# Designing a minibinder against a Bacteroidota pyrophosphokinase

The target is 2-amino-4-hydroxy-6-hydroxymethyldihydropteridine pyrophosphokinase from Bacteroidota.

Target sequence: MLNGFFCGILPQIFLRLKFFMNNLVYLLLGGNQGNVKESFAQTLLLIEEFVGNVVDHSPIYKTEPWGFQCDNPFLNQVIMVNTDLDPGQLLKMVLMIEEKMGRKRESSAGKYSSRPIDIDILFYNDFIIESEDLIVPHPRLHRRNFALIPLNDLSPELCHPLLKKTVAELVISCDDSLSVVKYADETHE

Starting binder sequence: MKFKVRHKLSPEEREMVVELAETEPDVTLKDGVYKITVRDGNDVTEYIIRDGWLIEIRNYLEQ

Folding the sequences together gives this model.
Amino acid sequence: MLNGFFCGILPQIFLRLKFFMNNLVYLLLGGNQGNVKESFAQTLLLIEEFVGNVVDHSPIYKTEPWGFQCDNPFLNQVIMVNTDLDPGQLLKMVLMIEEKMGRKRESSAGKYSSRPIDIDILFYNDFIIESEDLIVPHPRLHRRNFALIPLNDLSPELCHPLLKKTVAELVISCDDSLSVVKYADETHE
Amino acid sequence: MKFKVRHKLSPEEREMVVELAETEPDVTLKDGVYKITVRDGNDVTEYIIRDGWLIEIRNYLEQ
């Protein structure tokens, strides 16, 4: 029992405080191991369980490393999550989910040299957050097409609170030469 | 952990903080600084608000 707390029927003091703390965050998923569609889907389930409600997500995109064709191209997806977690709690849960996905996914040929699932925090509301353990918006976002392109699919008009540019403007100004294209799942029916 | 934050509160958010400081023991005002304390078991989060800005979030475990 969740101590009798029911959404929508409790106009309590606790709900008023939570309203102030209801937070929209953007997370970047990344990976290049095994069946990425399944890995990202499982990650979304863990996010729903431990972080909050997944409001929307981008298509999955692929990036091919410059100068080398990899059999496992790097894939990215941006998700929008509505969470009650503060930035510290969010960081803890993101790290815990990464650990669960890495340890539970050793079946990717038993290799830890491949990249496990990565979860980066791109935005937390319109906050500018600085600490030793967390910087939001992500400090390299504006330089990375693999983050900007999926993010632009979701929220082209979202304004970067520090840079004072929309995501669409950041895409235009980004000088990243990596190819980022929508990923087609050719191995599934 | 301590997070330095820059977020300007909206007029609606500022009005809510003022009201909560009058009605809620977990929202206090001292020397022009509002502090909102949110507890989830032993996990404590404090939000520090000054001059209409959220300027710090503190997260720690209580004994």

All structures and binding outcomes here are computed predictions, and none comes from an experiment.

## p.Phe3Leu

What happens when Phe3, in the binder's first strand, becomes leucine? The calculation favors the substitution, and this variant becomes the working design.

Phenylalanine lies against the target's Gly88, Ile129, Ser131 and Leu134. Leucine keeps Ile129 and Leu134, leaves the other two and reaches Pro87, suggesting that a smaller hydrophobic side chain fits this patch better. Elsewhere, binder Met1 gains target Leu91 and Lys92, and a hydrogen bond to target Asp86 passes from binder Thr45 to Tyr47.

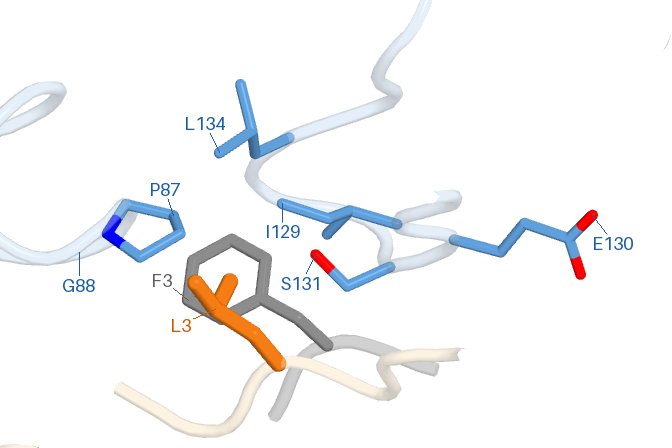
The p.Phe3Leu site with target Pro87, Gly88, Ile129, Ser131 and Leu134, showing the old side chain in gray, the new in orange and target residues in blue. Throughout, dashed lines are the polar contacts of just the one model drawn; the text follows the consensus of the predictions, so the two can differ.

## p.His7Tyr, p.Glu24Asn and p.Thr45Ser

How do substitutions in the first strand, a loop and the fourth strand fare together? By the model, this binder is more likely to bind, and all three carry forward into the working design.

His7 hydrogen-bonds to target Asp126, whereas Tyr7 gives up that bond and adds Phe19 to an existing contact with Phe127. Glu24 rests on target Pro11, while Asn24 only grazes Ile13. Ser45 forms a hydrogen bond to target Gln89, which threonine merely brushes. Binder Glu13 also gains target Lys18, and binder Asn59 bonds to Asp86. This step alone cannot apportion the credit.

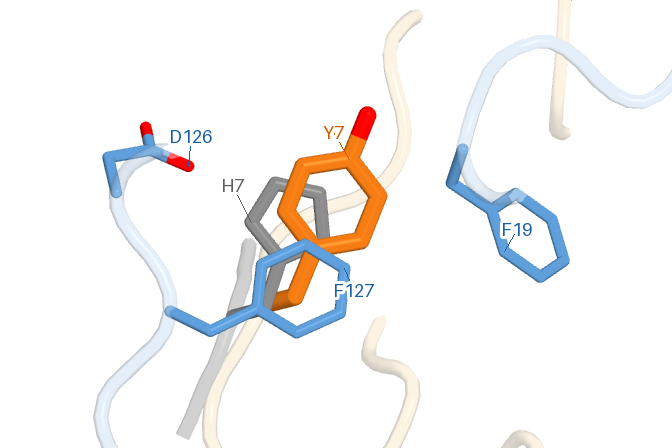
The p.His7Tyr site with target Phe19, Asp126 and Phe127.

## p.Asn59Val

Can valine stand in for asparagine in the binder's fifth strand? The calculation strongly disfavors it, so Asn59 stays.

Asparagine hydrogen-bonds to target Asp86 and sits against Gly88. Valine has no polar group to offer the carboxylate and makes only glancing contacts in that area. The missing bond is a likely cause, although more distant contacts with target Phe14, Lys18 and Phe19 also disappear.

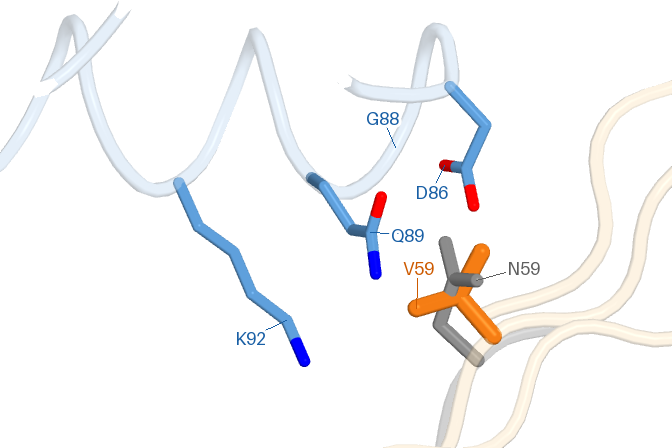
The p.Asn59Val site with target Asp86, Gly88, Gln89 and Lys92.

## p.Ser45Thr

What if binder position 45 returns to threonine on its own? The model finds this variant much less likely to bind, and the working design keeps serine.

The hydrogen bond to target Gln89 goes, and binder Tyr47 loses its hold on Asp86. Both side chains carry a hydroxyl, so threonine's extra methyl may interfere with the geometry of this polar cluster. This reversal isolates one of the earlier three substitutions and shows that Ser45 matters in the working design.

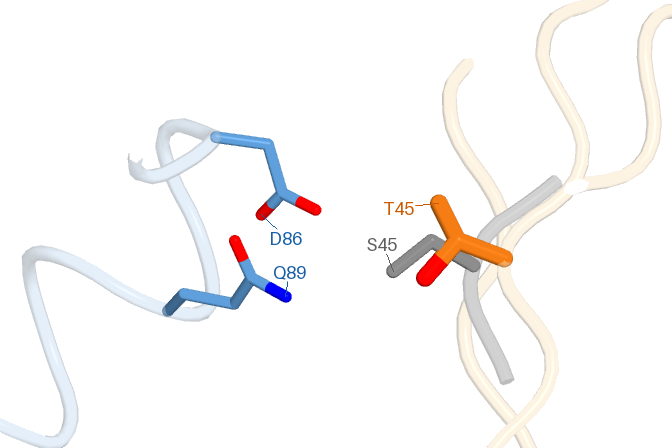
The p.Ser45Thr site with target Asp86 and Gln89.

## p.Leu54Gly

How does the binder respond to glycine at position 54 in its fifth strand? Predicted binding falls sharply, and leucine is retained.

Leu54 nestles against target Phe19 and Phe127. Glycine makes no consistent contact, and the binder settles into a different pose. Leucine probably helps fix the orientation by filling space beside those rings, and glycine's flexibility may also weaken the strand.

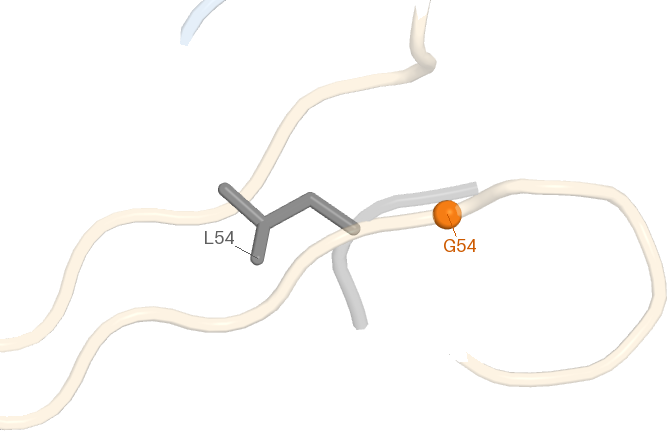
Close-up of p.Leu54Gly, with the old binder laid onto the new pose.

## p.Tyr7Asp

What does an aspartate do at binder position 7? The calculation disfavors it, leaving Tyr7 in place.

Tyrosine touches both Phe19 and Phe127 of the target. Aspartate keeps only Phe127 and brings its negative charge close to target Asp126. Lost aromatic contact and charge repulsion plausibly both contribute.

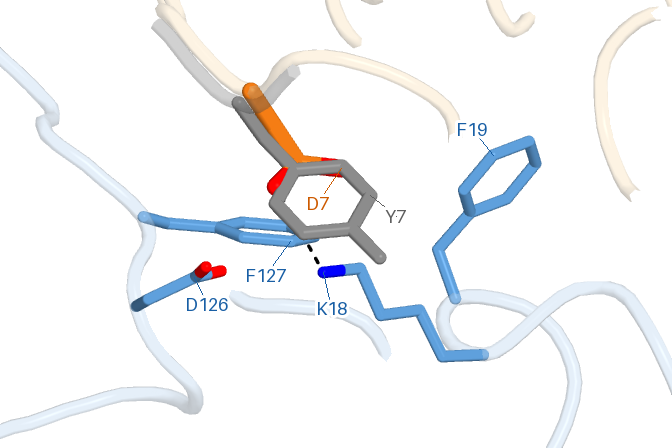
The p.Tyr7Asp site with target Lys18, Phe19, Asp126 and Phe127.

## p.Met1Tyr, p.Tyr7Glu and p.Thr37Glu

What follows from two substitutions in the first strand and one in the third? The variant is far less likely to bind, by the model, and is set aside.

No reliable binding arrangement emerges, so only the old contacts can be read. Met1 lies against target Gly88 and Leu91, Tyr7 meets the two phenylalanines, and Thr37 skims Phe14. Glu7 might be repelled by target Asp126, but its effect cannot be separated from the others.

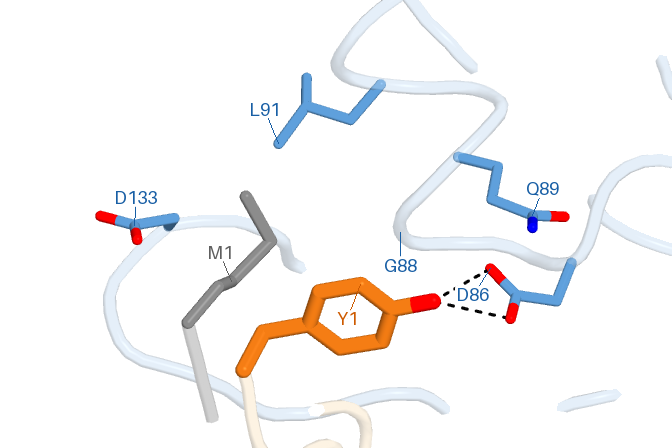
The p.Met1Tyr site with target Asp86, Gly88, Gln89, Leu91 and Asp133.

## p.Leu9Ile

Does it matter if Leu9, in a binder loop, becomes its isomer? The calculation disfavors isoleucine by a wide margin, so leucine remains.

Leu9 only grazes target Phe19, yet the model cannot place the variant with confidence. That faint contact does not explain the result. Branching closer to the backbone might disturb the binder's own loop.

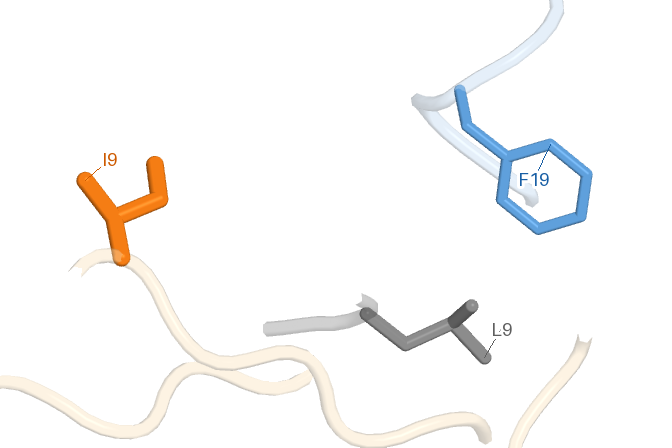
The p.Leu9Ile variant laid onto the earlier pose, with target Phe19.

## p.Tyr7Met

Can methionine take over at binder position 7? The model rates it less likely to bind, and the working design is unchanged.

Methionine reaches the same target residues as tyrosine, Phe19 and Phe127, so the contacts alone do not account for the drop. A flat, rigid ring may suit these aromatic neighbors better than a flexible chain.

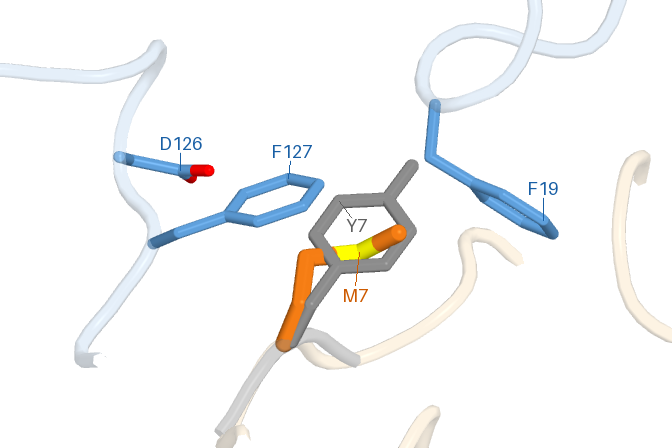
The p.Tyr7Met site with target Phe19, Asp126 and Phe127.

## p.Tyr7Gln, p.Leu9Asn and p.Asn59Ser

How do polar replacements in the first strand, the following loop and the fifth strand fare? The combination is heavily disfavored by the calculation and is not kept.

The resulting complex is too uncertain to interpret. The substitutions remove the ring beside target Phe19 and Phe127, the loop leucine near Phe19, and the amide that bonds to Asp86. Each position has already proved sensitive alone, so any could contribute.

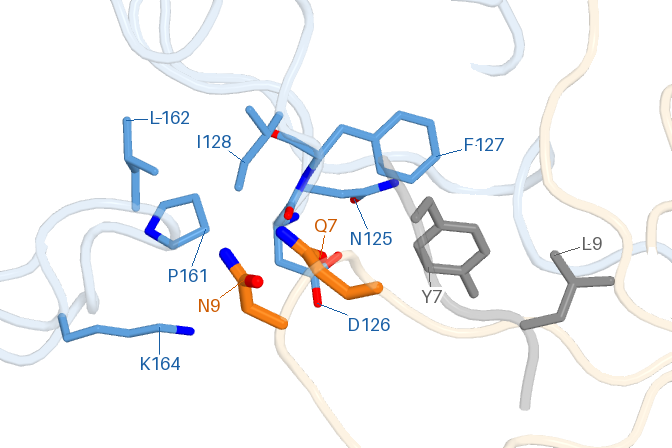
The p.Tyr7Gln and p.Leu9Asn sites laid onto the earlier pose, with target residues including Asp126, Phe127, Ile128 and Leu162.

## p.Lys2Arg, p.Leu3Ile and p.Lys4Arg

What comes of three conservative substitutions along the first strand? They leave the binder less likely to bind in the model, and none carries forward.

Arg2 brushes target Ser131 as lysine does, and Arg4 preserves the backbone hydrogen bond to Glu130. Ile3 keeps target Leu134 but loses Pro87 and Ile129, while binder Tyr7 and Glu13 lose Phe19 and Lys18, respectively. Poorer packing at position 3 is a reasonable suspect, though it is not tested separately.

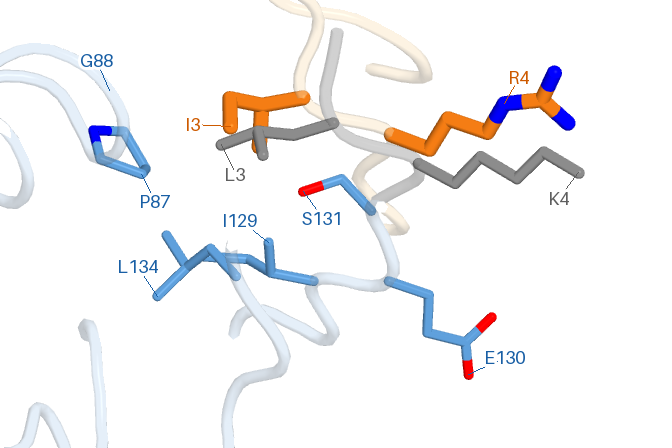
The p.Leu3Ile and p.Lys4Arg sites with target Pro87, Ile129, Glu130 and Leu134.

## p.Tyr7Gln, p.Asp43Gly and p.Asn59Ala

What if glutamine at position 7 comes with smaller residues in the fourth and fifth strands? The calculation comes out strongly against the set, and the working design stands.

The model finds no dependable placement. Asp43 has no persistent target contact to lose, but glutamine removes the ring next to target Phe19 and Phe127, and alanine cannot replace Asn59's bond to Asp86. Glycine could also loosen the fold, so the cause remains open.

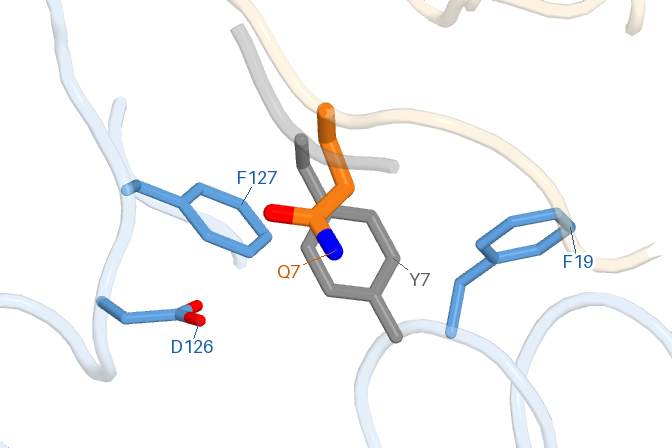
The p.Tyr7Gln site with target Phe19, Asp126 and Phe127.

## p.Lys4Arg, p.Glu12Asp and p.Ser45Glu

How does the binder take two charge-preserving substitutions and a new acid at position 45? It becomes much less likely to bind, according to the model, and all three are dropped.

There is no trustworthy pose to inspect. In the working design, Lys4 bonds to target Glu130 through its backbone, and Glu12, in the first helix, has no stable partner on the target. Glu45 would replace the small hydroxyl at target Gln89 with a longer, negative side chain near Asp86, a plausible but unproven source of trouble.

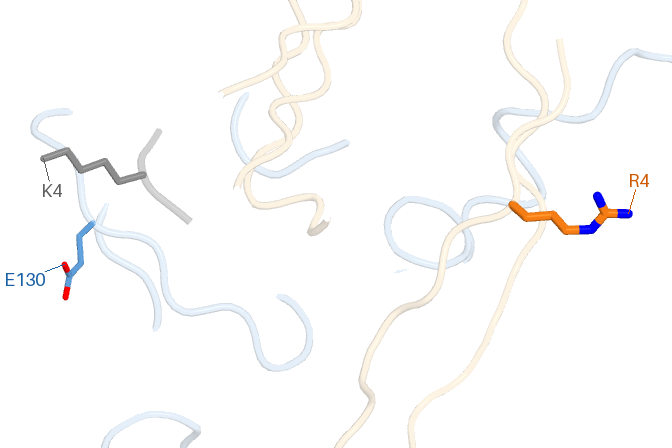
The p.Lys4Arg site laid onto the earlier pose, with target Glu130.

## p.Tyr7His, p.Leu20Met and p.Leu61Ile

What happens when histidine returns alongside substitutions in the first helix and fifth strand? The calculation has no clear preference, so the working design stays.

His7 keeps target Phe127 and trades Phe19 for a hydrogen bond to Asp126. Met20 loses leucine's contact with target Ile13, and Ile61 lightly touches Lys92 where leucine has no regular contact. Histidine may therefore be a workable ring at position 7, although opposing effects could be cancelling.

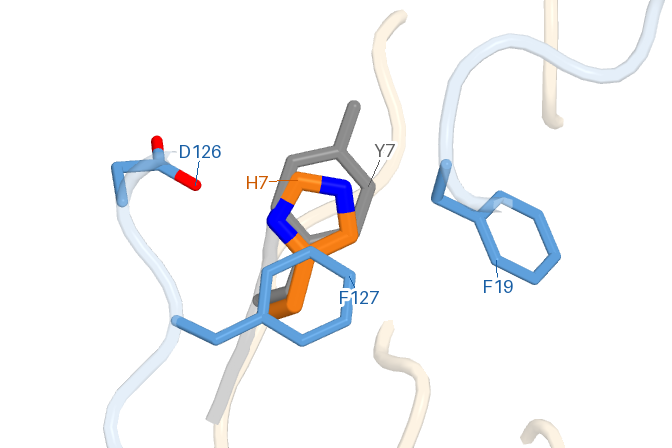
The p.Tyr7His site with target Phe19, Asp126 and Phe127.

## p.Lys2Met

Does removing the charge at binder position 2 change the prediction? The variant is about as likely to bind, by the model, and Lys2 is kept.

Both side chains only skim target Ser131, which fits a tolerant position. Binder Lys4 gains a backbone hydrogen bond to Ser131, while Tyr7, Glu13 and Val38 lose contacts with target Phe19, Lys18 and Phe14, respectively. Individual contacts can evidently shift without moving the overall outcome.

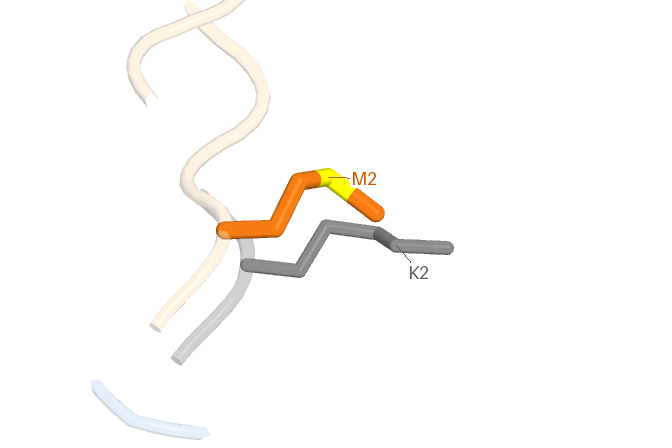
Close-up of the p.Lys2Met site.

## p.Met16Trp, p.Leu20Val and p.Tyr47Arg

What results from two substitutions in the first helix and an arginine in the fourth strand? The calculation markedly disfavors them, and they go no further.

Met16 touches target Arg16 and Leu17. Trp16 instead spreads across Ile13, Phe14, Leu17 and Phe20, hydrogen-bonding to Ile13's backbone. Val20 retains target Ile13. Arg47 replaces tyrosine's hydrogen bond to target Asp86 with a salt bridge and exchanges Phe20 for Phe19.

These contacts look attractive, but binder Ser45 loses its bond to Gln89, and Glu13 and Val38 lose partners too. The new side chains may disturb the surrounding fit, though no single one can be blamed.

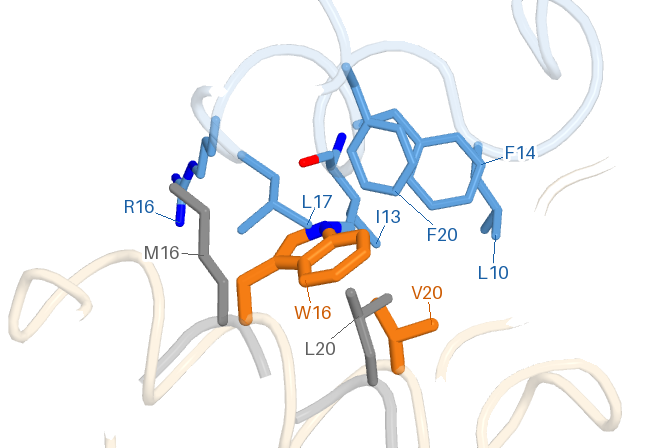
The p.Met16Trp and p.Leu20Val sites with target Ile13, Phe14, Arg16, Leu17 and Phe20.

## p.Glu13Asn

Can asparagine replace Glu13 in the binder's first helix? The model considers binding far less likely, so glutamate stays.

Glu13 lies along target Lys18 and hydrogen-bonds to the backbone of Phe19. With asparagine, the binder's position becomes uncertain. The shorter, neutral side chain may fail to reach that backbone and would forgo any attraction to the lysine.

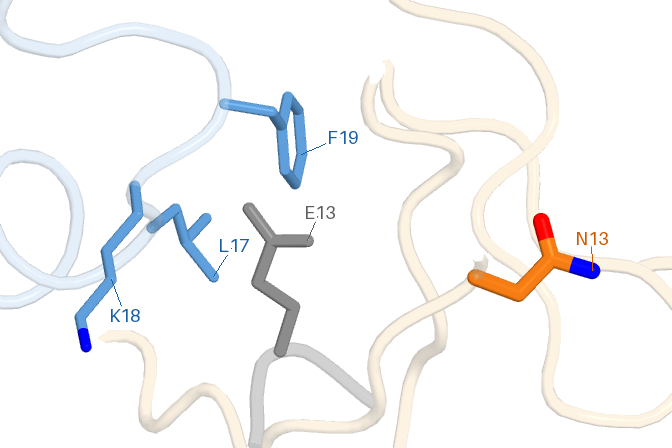
The p.Glu13Asn variant laid onto the earlier pose, with target Leu17, Lys18 and Phe19.

## p.Ile49Tyr

What does tyrosine bring to position 49 in the binder's fourth strand? It is disfavored by the calculation, and isoleucine is retained.

Tyrosine makes fuller contact with target Phe19, which isoleucine just brushes. However, binder Leu20 moves from target Ile13 to Pro11 and Leu15, Met16 loses Arg16, and Val38 loses Phe14. The larger ring may gain its contact by displacing this neighboring stretch of the target.

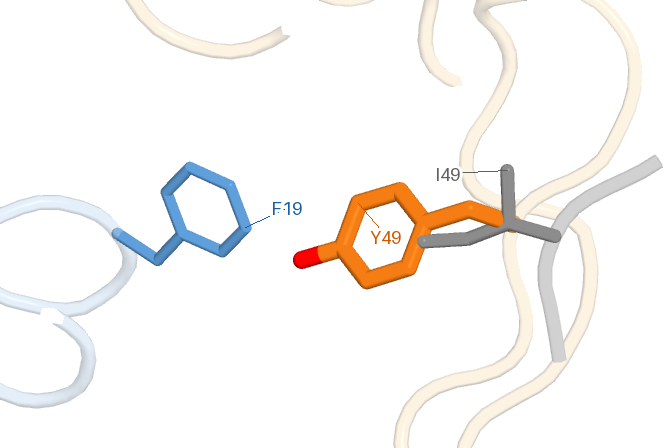
The p.Ile49Tyr site with target Phe19.

## What this target wants from a binder

The best design overall carries p.Phe3Leu, p.His7Tyr, p.Glu24Asn and p.Thr45Ser. The calculation favors it far above the starting binder and predicts its interface with confidence.

Final binder sequence: MKLKVRYKLSPEEREMVVELAETNPDVTLKDGVYKITVRDGNDVSEYIIRDGWLIEIRNYLEQ

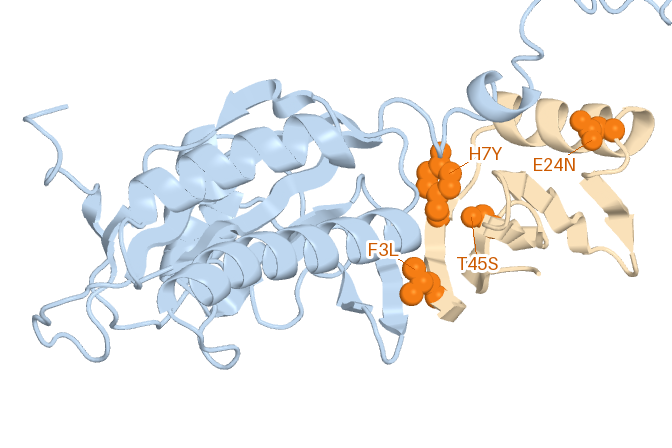
The final complex, with the target pale blue, the binder pale orange and side chains that differ from the start as orange spheres.

The predictions favor a first strand that pairs with the target's backbone, Lys4 to Glu130 and Arg6 to Ile128. Beside it, leucine at position 3 suits the target's Pro87, Ile129 and Leu134. Around target Phe19 and Phe127, they favor Leu54 and a ring at position 7, tyrosine or possibly histidine.

Near target Asp86 and Gln89, the preferred binder has neutral hydrogen-bonding side chains: Ser45, Tyr47 and Asn59. Glu13 supplies reach and negative charge at target Lys18 and the Phe19 backbone. Hydrophobic Met16, Leu20, Ile36 and Val38 cover parts of the target stretch from Ile13 to Leu17, although none is tested alone.

The model argues against aspartate or methionine at binder position 7, asparagine at 13, threonine at 45, tyrosine at 49, glycine at 54 and valine at 59. It also favors keeping Leu9, despite that residue's minimal contact with the target.